The target was a dual specificity protein phosphatase family protein from Micrococcaceae.

Target sequence: MWGRTDALIQHPHDDGVWLGGVGSVARVAELGIDAVVSLCRLGIDDVPAVGAADHATFWVVDSHDAGLNAHPDFVLREAAAAVERYRAKGKTVLLHCVRAESRTPTVAALYGARVVDVSPLEALEDVRRMLPGARPNPQFMRVLGGDSAPAVES

Starting minibinder sequence: SRYTPEQLAWLVFFRLIGKYGDPEKIRNASEEVRRKVVRAVLDFAGVEYSKELEEKVMKALAPLL

Computed backbone of the complex, before any changes:
């Protein structure tokens, strides 16, 4: 089985960002993580040990069905922006979904693309090296490819 | 601002999901709680507060609940 609830690795482009599955939420205090960006709903047993201001939620369904997510491009990009905002405040961030298979790698790639000034698809290759279960669903792959490069000059 | 009131309402909706843990439960958030979350979202996003913008965001939020 690829992708795991207990997955936890550091982002290839920023070691102040942890990437994980929902089981990683229990390790927030142990690892000194200051802020959490959640891409899934959390059960009563998964409450992160951070204050409310340091927990941002972007609920996204991991599905091939485009009708299950309102505005997936906006939601995923704003989750990456939330990571960026916490990092700009000097906070260590956990970015997680359920299995770190689709949603987490997608947002990690959007964030990494901005950090190292590469395309999201190039950033995803680096994320996959650190998170071998990373396999964004086709809807999210379209978001990653939707960052147009035609206006970029060489 | 580079956000529309509708986009800000979605960001507020997500914060409410984080606070209540369940989309079905966020309807229990009082108007006072919703307005506090609106202000928190504006501050987090770096958007200048105004009463007019808060009211627009509250109006856009209602159909999401």
């Amino acid at each position: 089985m690829w992708g795991r609830t207990d997955a936890l690795i550091q982002h290839p482009h920023d070691d102040g960002v942890w990437l994980g599955g929902v089981g990683s939420v229990a390790r927030v205090a142990e690892l000194g993580i200051d802020a959490v960006v959640s891409l899934c709903r959390l059960g009563i047993d998964d409450v992160p040990a951070v204050g409310a201001a340091d927990h941002a939620t972007f609920w996204v369904v991991d599905s091939h069905d485009a009708g299950l997510n309102a505005h997936p491009d906006f939601v995923l990009r704003e989750a990456a922006a939330a990571v960026e905002r916490y990092r700009a405040k000097g906070k260590t961030v956990l970015l997680h979904c359920v299995r770190a298979e689709s949603r987490t790698p997608t947002v990690a790639a959007l964030y990494g693309a901005r950090v190292v000034d590469v395309s999201p698809l190039e950033a995803l290759e680096d994320v996959r090296r650190m998170l071998p279960g990373a396999r964004p669903n086709p809807q999210f792959m379209r978001v990653l490819g939707g960052d147009s490069a035609p206006a970029v000059e060489s | 601002s580079r956000y529309t009131p509708e986009q800000l309402a979605w960001l507020v909706f997500f914060r409410l999901i984080g606070k209540y843990g369940d989309p079905e439960k966020i309807r229990n958030a009082s108007e006072e709680v919703r307005r506090k979350v609106v202000r928190a979202v504006l501050d987090f996003a770096g958007v200048e507060y105004s009463k007019e913008l808060e009211e627009k965001v509250m109006k856009a939020l209602a159909p999401l609940l």

Every structure and outcome described here was predicted by a model, and none was measured.

The first mutant, I26T/L42A, changed binder residues in helices 2 and 3, neither in steady contact with the target. It was likely a wash, so the starting sequence remained the working design. Thr26 and Ala42 also stayed clear of the target, which may explain the indifference.

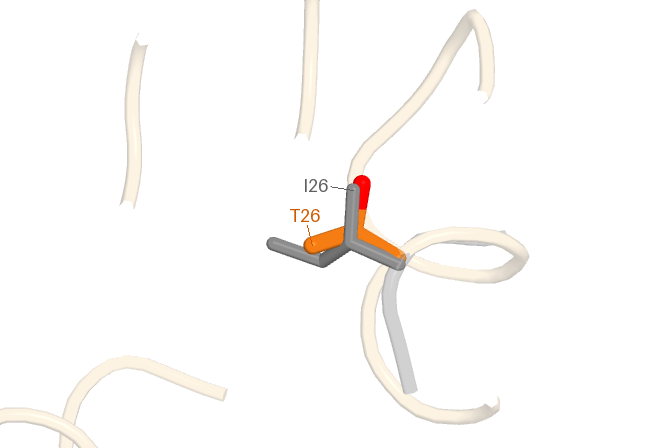
I26T, with the old binder overlaid on the new pose, the old side chain gray and the new orange; target residues, blue in close-ups, are too distant to appear. Each close-up shows one of several predicted models, with close polar atoms joined by dashes; the description keeps to bonds found in a majority of the models.

In W10I/A45Y, the binder gave up Trp10, which lay in helix 1 against the target's Ala70 and His71, and Ala45, which grazed Arg85 from helix 3. The predicted effect on binding was a large improvement, and this became the working design. Ile10 kept the His71 contact, while Tyr45 brushed Phe58, Glu78 and Arg85. The pose shifted: binder Phe13 met target Trp59, Phe14 met Thr57, and Gly18 formed a backbone-to-backbone hydrogen bond with Ile44. This reseating of helix 1 plausibly outweighed contacts lost around target Arg85, though neither mutation could be credited alone.

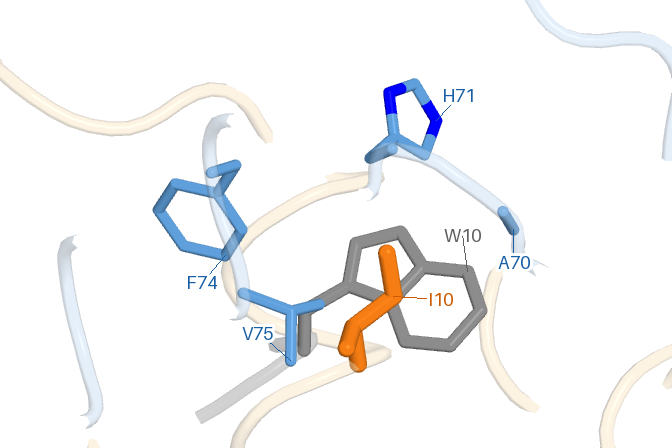
W10I beside target Ala70, His71, Phe74 and Val75.

Y3K/Y45W replaced the binder's loop residue Tyr3, which rested on target Phe74 and Glu78, and the lightly engaged Tyr45. The verdict: probably a much worse binder, and it was dropped. The model could not place it reliably, so there were no new contacts to interpret. Losing the ring at position 3 or adding bulk at 45 might have been responsible.

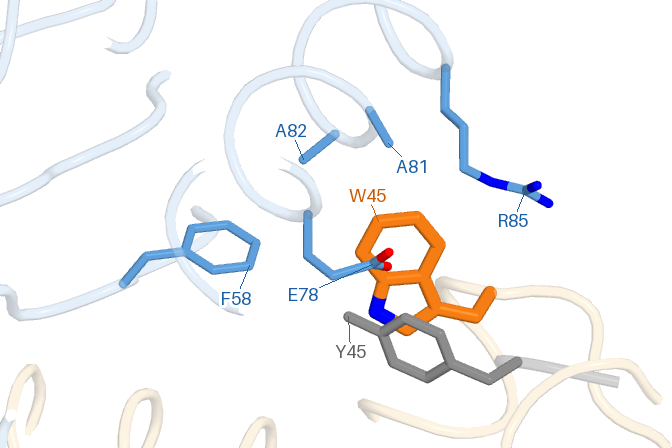
Y45W with target Phe58, Glu78, Ala81, Ala82 and Arg85.

F14N removed a helix 1 ring that touched the target's Thr57, Phe58, Trp59 and Val75. Applied to the working design, it was predicted to be neutral for binding and was not kept. Asn14 still contacted Thr57 and Phe58 and hydrogen-bonded to the Trp59 backbone, while binder Ile10 reached Phe74. These gains may have offset the lost hydrophobic surface.

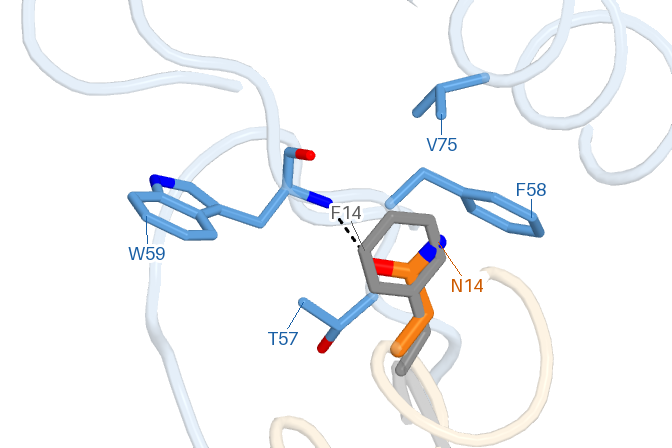
F14N among target Thr57, Phe58, Trp59 and Val75.

I10H/I17F exchanged two helix 1 isoleucines: Ile10, on target His71, and Ile17, against Arg41, Thr57 and Trp59. The pair was expected to weaken binding greatly and was set aside. No dependable pose emerged. Rings may have fitted poorly where branched aliphatic chains had sat, but either mutation could have caused the loss.

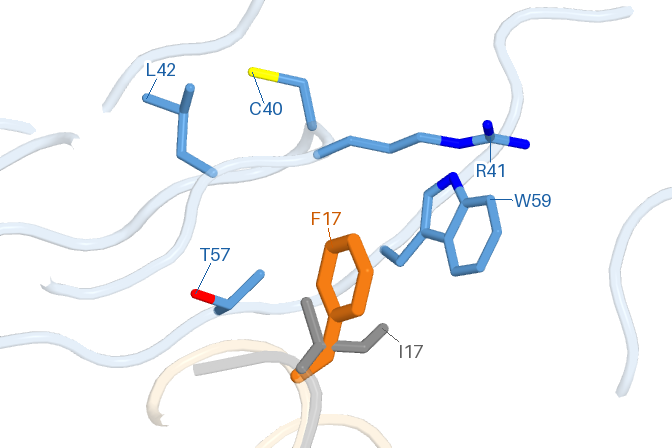
I17F near target Arg41, Thr57 and Trp59.

G21N/P23R altered the binder's loop residue Gly21, which skimmed target Arg41 and Gly43, and Pro23 in helix 2, which just reached Arg41. Of the two designs, the better predicted binder was the working design, by far. Asn21 contacted Leu42 and Gly43 and hydrogen-bonded to Asp46, but binder Ile17 lost Arg41. The turn may have depended on the unusual backbone geometry of glycine or proline, and Arg23 brought a like charge near Arg41.

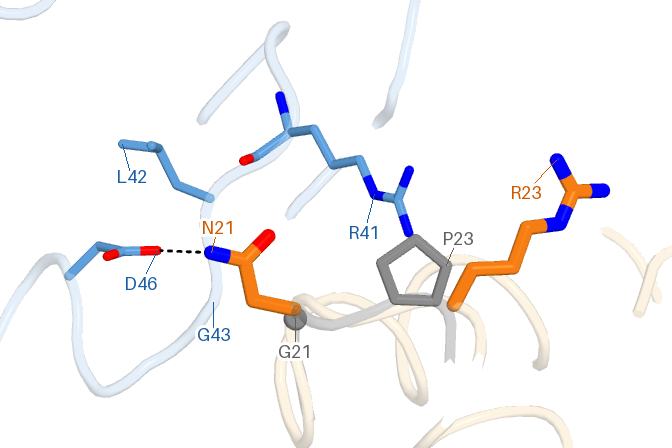
G21N/P23R with target Arg41, Leu42, Gly43 and Asp46.

G21A/Y45F added a methyl to that glycine and took the hydroxyl from Tyr45, both only marginally in contact with the target. It was likely a major setback and went no further. The Ala21 backbone hydrogen-bonded to target Arg41, and Phe45 settled on Phe58 with a backbone bond to Arg85, while binder Phe14 lost Thr57. These contacts hardly explained the drop, though a need for glycine in the loop would fit both mutants at position 21.

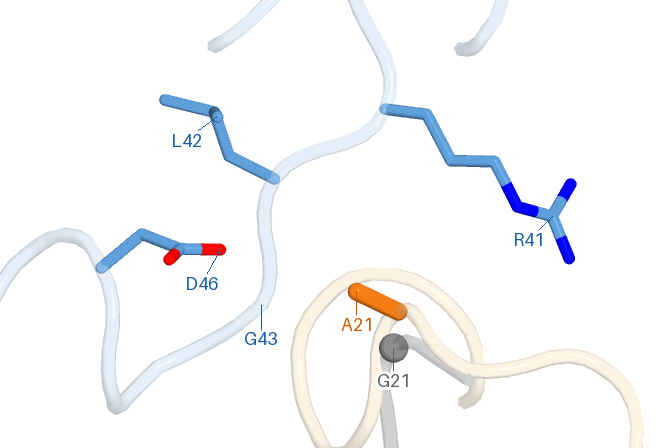
G21A beside target Arg41, Leu42, Gly43 and Asp46.

V12T made a helix 1 residue more polar at a position with no lasting target contact. Judged against the working design, the computed effect on binding was a large reduction, so Val12 stayed. Thr12 made no lasting contact either, but the backbone bond from binder Gly18 to target Ile44 disappeared. Perhaps the hydroxyl disturbed the binder's own packing and thereby the seating of the helix.

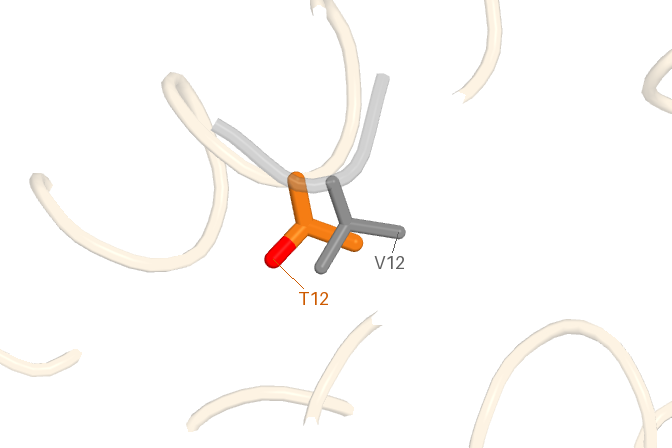
V12T, with no target residue near enough to draw.

F13Q replaced the helix 1 ring that leaned on target Trp59. The assessment: probably a better binder, and it became the working design. Gln13 only brushed Arg41 and Trp59, so the contacts did not account for the gain. A polar side chain may simply have suited the edge of the interface.

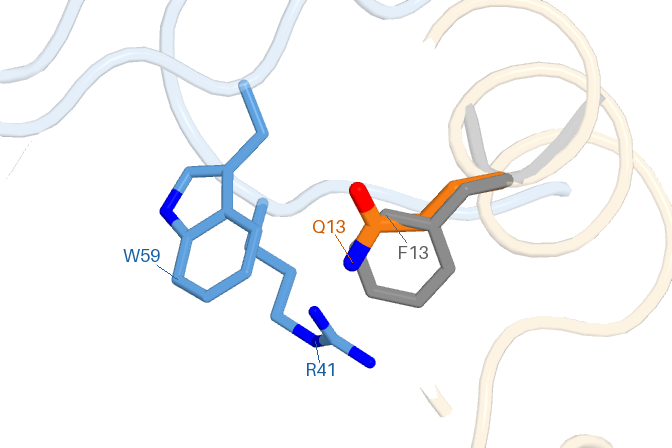
F13Q next to target Arg41 and Trp59.

F14V/P23I changed binder Phe14, still against target Thr57, Phe58, Trp59 and Val75, and Pro23, at the fringe of Arg41. In this binder, the pair was predicted to be strongly detrimental and was discarded. Val14 retained all but Thr57 and made a backbone bond with Trp59, while Ile23 had no steady partner. The pose moved, bringing gains near target Phe74 but separating binder Ile17 from Thr57 and breaking Gly18's bond to Ile44. Unseating that end of helix 1 may have been the cost.

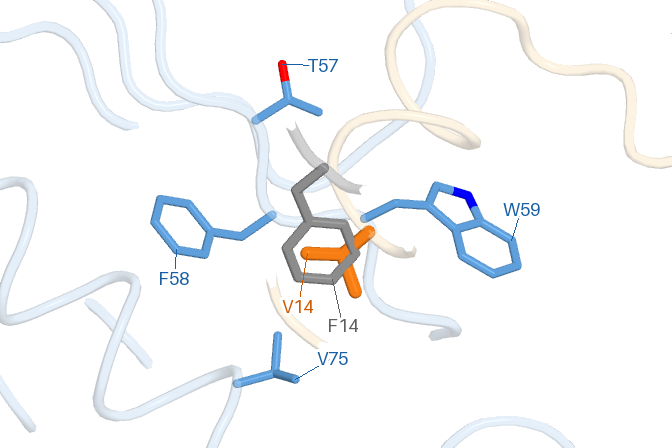
F14V among target Thr57, Phe58, Trp59 and Val75.

L11A/F44Q replaced Leu11 in helix 1, which touched target Phe74, and Phe44 in helix 3, which lay along Arg85. It was expected to weaken binding sharply, and the working design stood. Ala11 lost steady contact and Gln44 scarcely reached Arg85. Binder Tyr45 gained packing and a hydrogen bond with Glu78, apparently too little to replace the hydrophobic contacts.

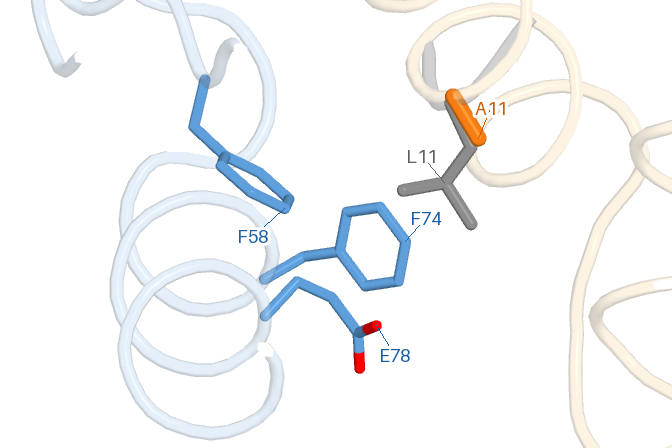
L11A with target Phe58, Phe74 and Glu78.

F14L/G18Q revisited binder Phe14, on the target patch around Phe58, and gave a side chain to Gly18, whose only contact was its backbone bond to Ile44. Between this mutant and the working design, the better predicted binder was the mutant, which took over. Leu14 held Phe58, Trp59 and Val75. Gln18 preserved the Ile44 bond, lay against His55, Ala56 and Thr57, and hydrogen-bonded to the Ala52 and His55 backbones and the His55 side chain. Elsewhere, binder Tyr3 bonded to Glu78 and Ile10 reached Phe74. An amide, able to donate and accept hydrogen bonds, plausibly suited this stretch of loop and strand, although its contribution was not isolated.

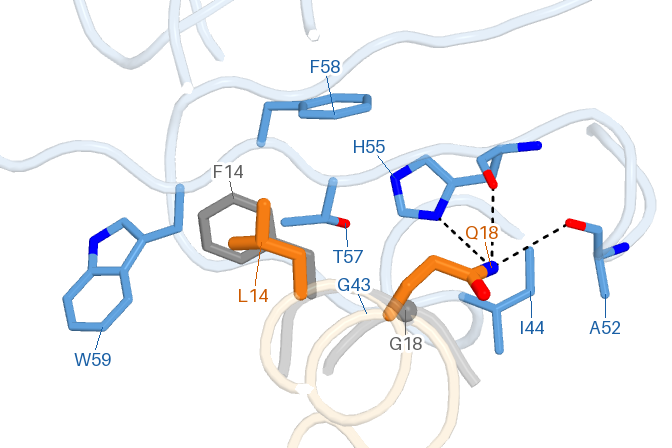
F14L/G18Q with target Ile44, Ala52, His55, Thr57, Phe58 and Trp59.

I10V/L11W shrank binder Ile10, on target His71 and Phe74, and enlarged Leu11, also on Phe74. It was likely a large step backward and was not adopted. Val10 kept only His71, while Trp11 covered Phe74 and Glu78. Binder Tyr3 lost Glu78 entirely, and Gln18 lost its bond to the His55 side chain. The bulky indole may have crowded Tyr3 aside.

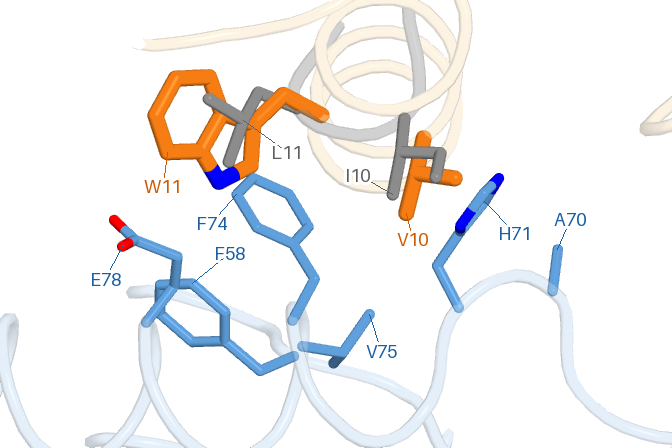
I10V/L11W near target His71, Phe74 and Glu78.

Q7K/Q18M changed two helix 1 glutamines: Gln7, on target Phe74, and Gln18, with its hydrogen bonds around His55. The modelled effect on binding was a reduction, so both glutamines stayed. Lys7 touched His71 and Phe74. Met18 packed broadly and kept the Ile44 backbone bond, but lost the bonds to Ala52 and His55, suggesting that packing alone was a poor substitute for them.

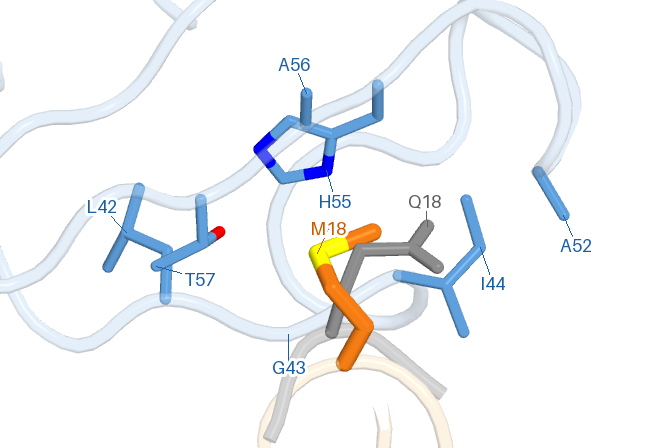
Q18M among target Gly43, Ile44, Ala52, His55, Ala56 and Thr57.

L14F/Q18K restored the ring where binder Leu14 met target Phe58, Trp59 and Val75, and replaced the Gln18 amide beside His55 with a charged amine. The reading: probably a worse binder, leaving the working design unchanged. Phe14 added Thr57, while Lys18 kept the bonds to the target backbone but lost the His55 side-chain bond and the contacts with Ala56 and Thr57. Lysine's amine can only donate hydrogen bonds, which may have mattered. As in the previous mutant, however, binder Ile10 also left Phe74.

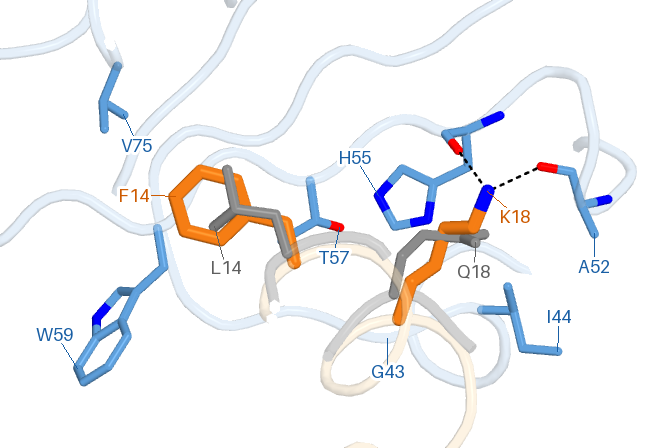
L14F/Q18K with target Ile44, Ala52, His55, Thr57, Trp59 and Val75.

F44T removed the helix 3 ring resting on target Arg85. Applied alone, it was predicted to be detrimental to binding, and Phe44 was retained. Thr44 made no stable contact, presumably because it was too short and offered the arginine no flat face.

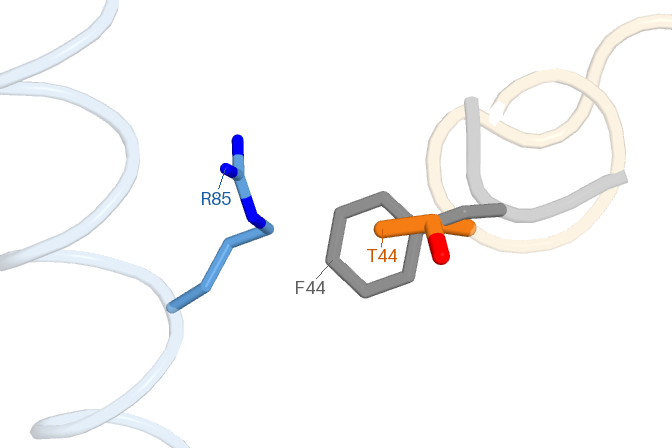
F44T beside target Arg85.

The best design overall carried W10I/F13Q/F14L/G18Q/A45Y and was predicted to bind far better than the start, with a confidently modelled interface.

Final sequence: SRYTPEQLAILVQLRLIQKYGDPEKIRNASEEVRRKVVRAVLDFYGVEYSKELEEKVMKALAPLL

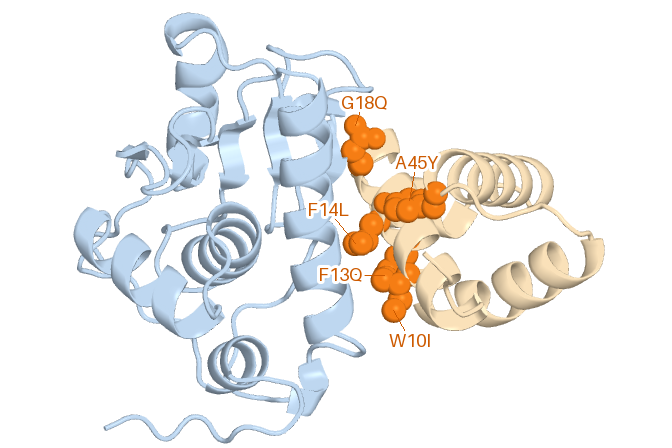
The final complex, with the target pale blue, the binder pale orange and side chains that differ from the start as orange spheres.

So what did this target want? The predictions favored an interface carried by binder helix 1, with medium-sized aliphatic side chains: Ile10 on target His71 and Phe74, Leu11 on Phe74, Leu14 on Phe58, Trp59 and Val75, and Ile17 on Arg41 and Trp59. Position 14 had some latitude, since asparagine matched phenylalanine. Glutamine was favored at 13, on the rim, and at 18, where it bonded to Ala52 and His55 while its backbone held Ile44. Binder Tyr3 and Gln7 completed the patch around target Phe74 and Glu78, and the Phe44 ring covered Arg85.

The predictions argued against threonine at binder position 12 or 44. Less certainly, because the mutations came in pairs, they also argued against replacing Tyr3, Gly21 or Pro23, resizing the residues at 10, 11 and 17, or giving up the amide at 18. Extra contacts alone were no guide, since several mutants gained them and were still predicted to bind worse.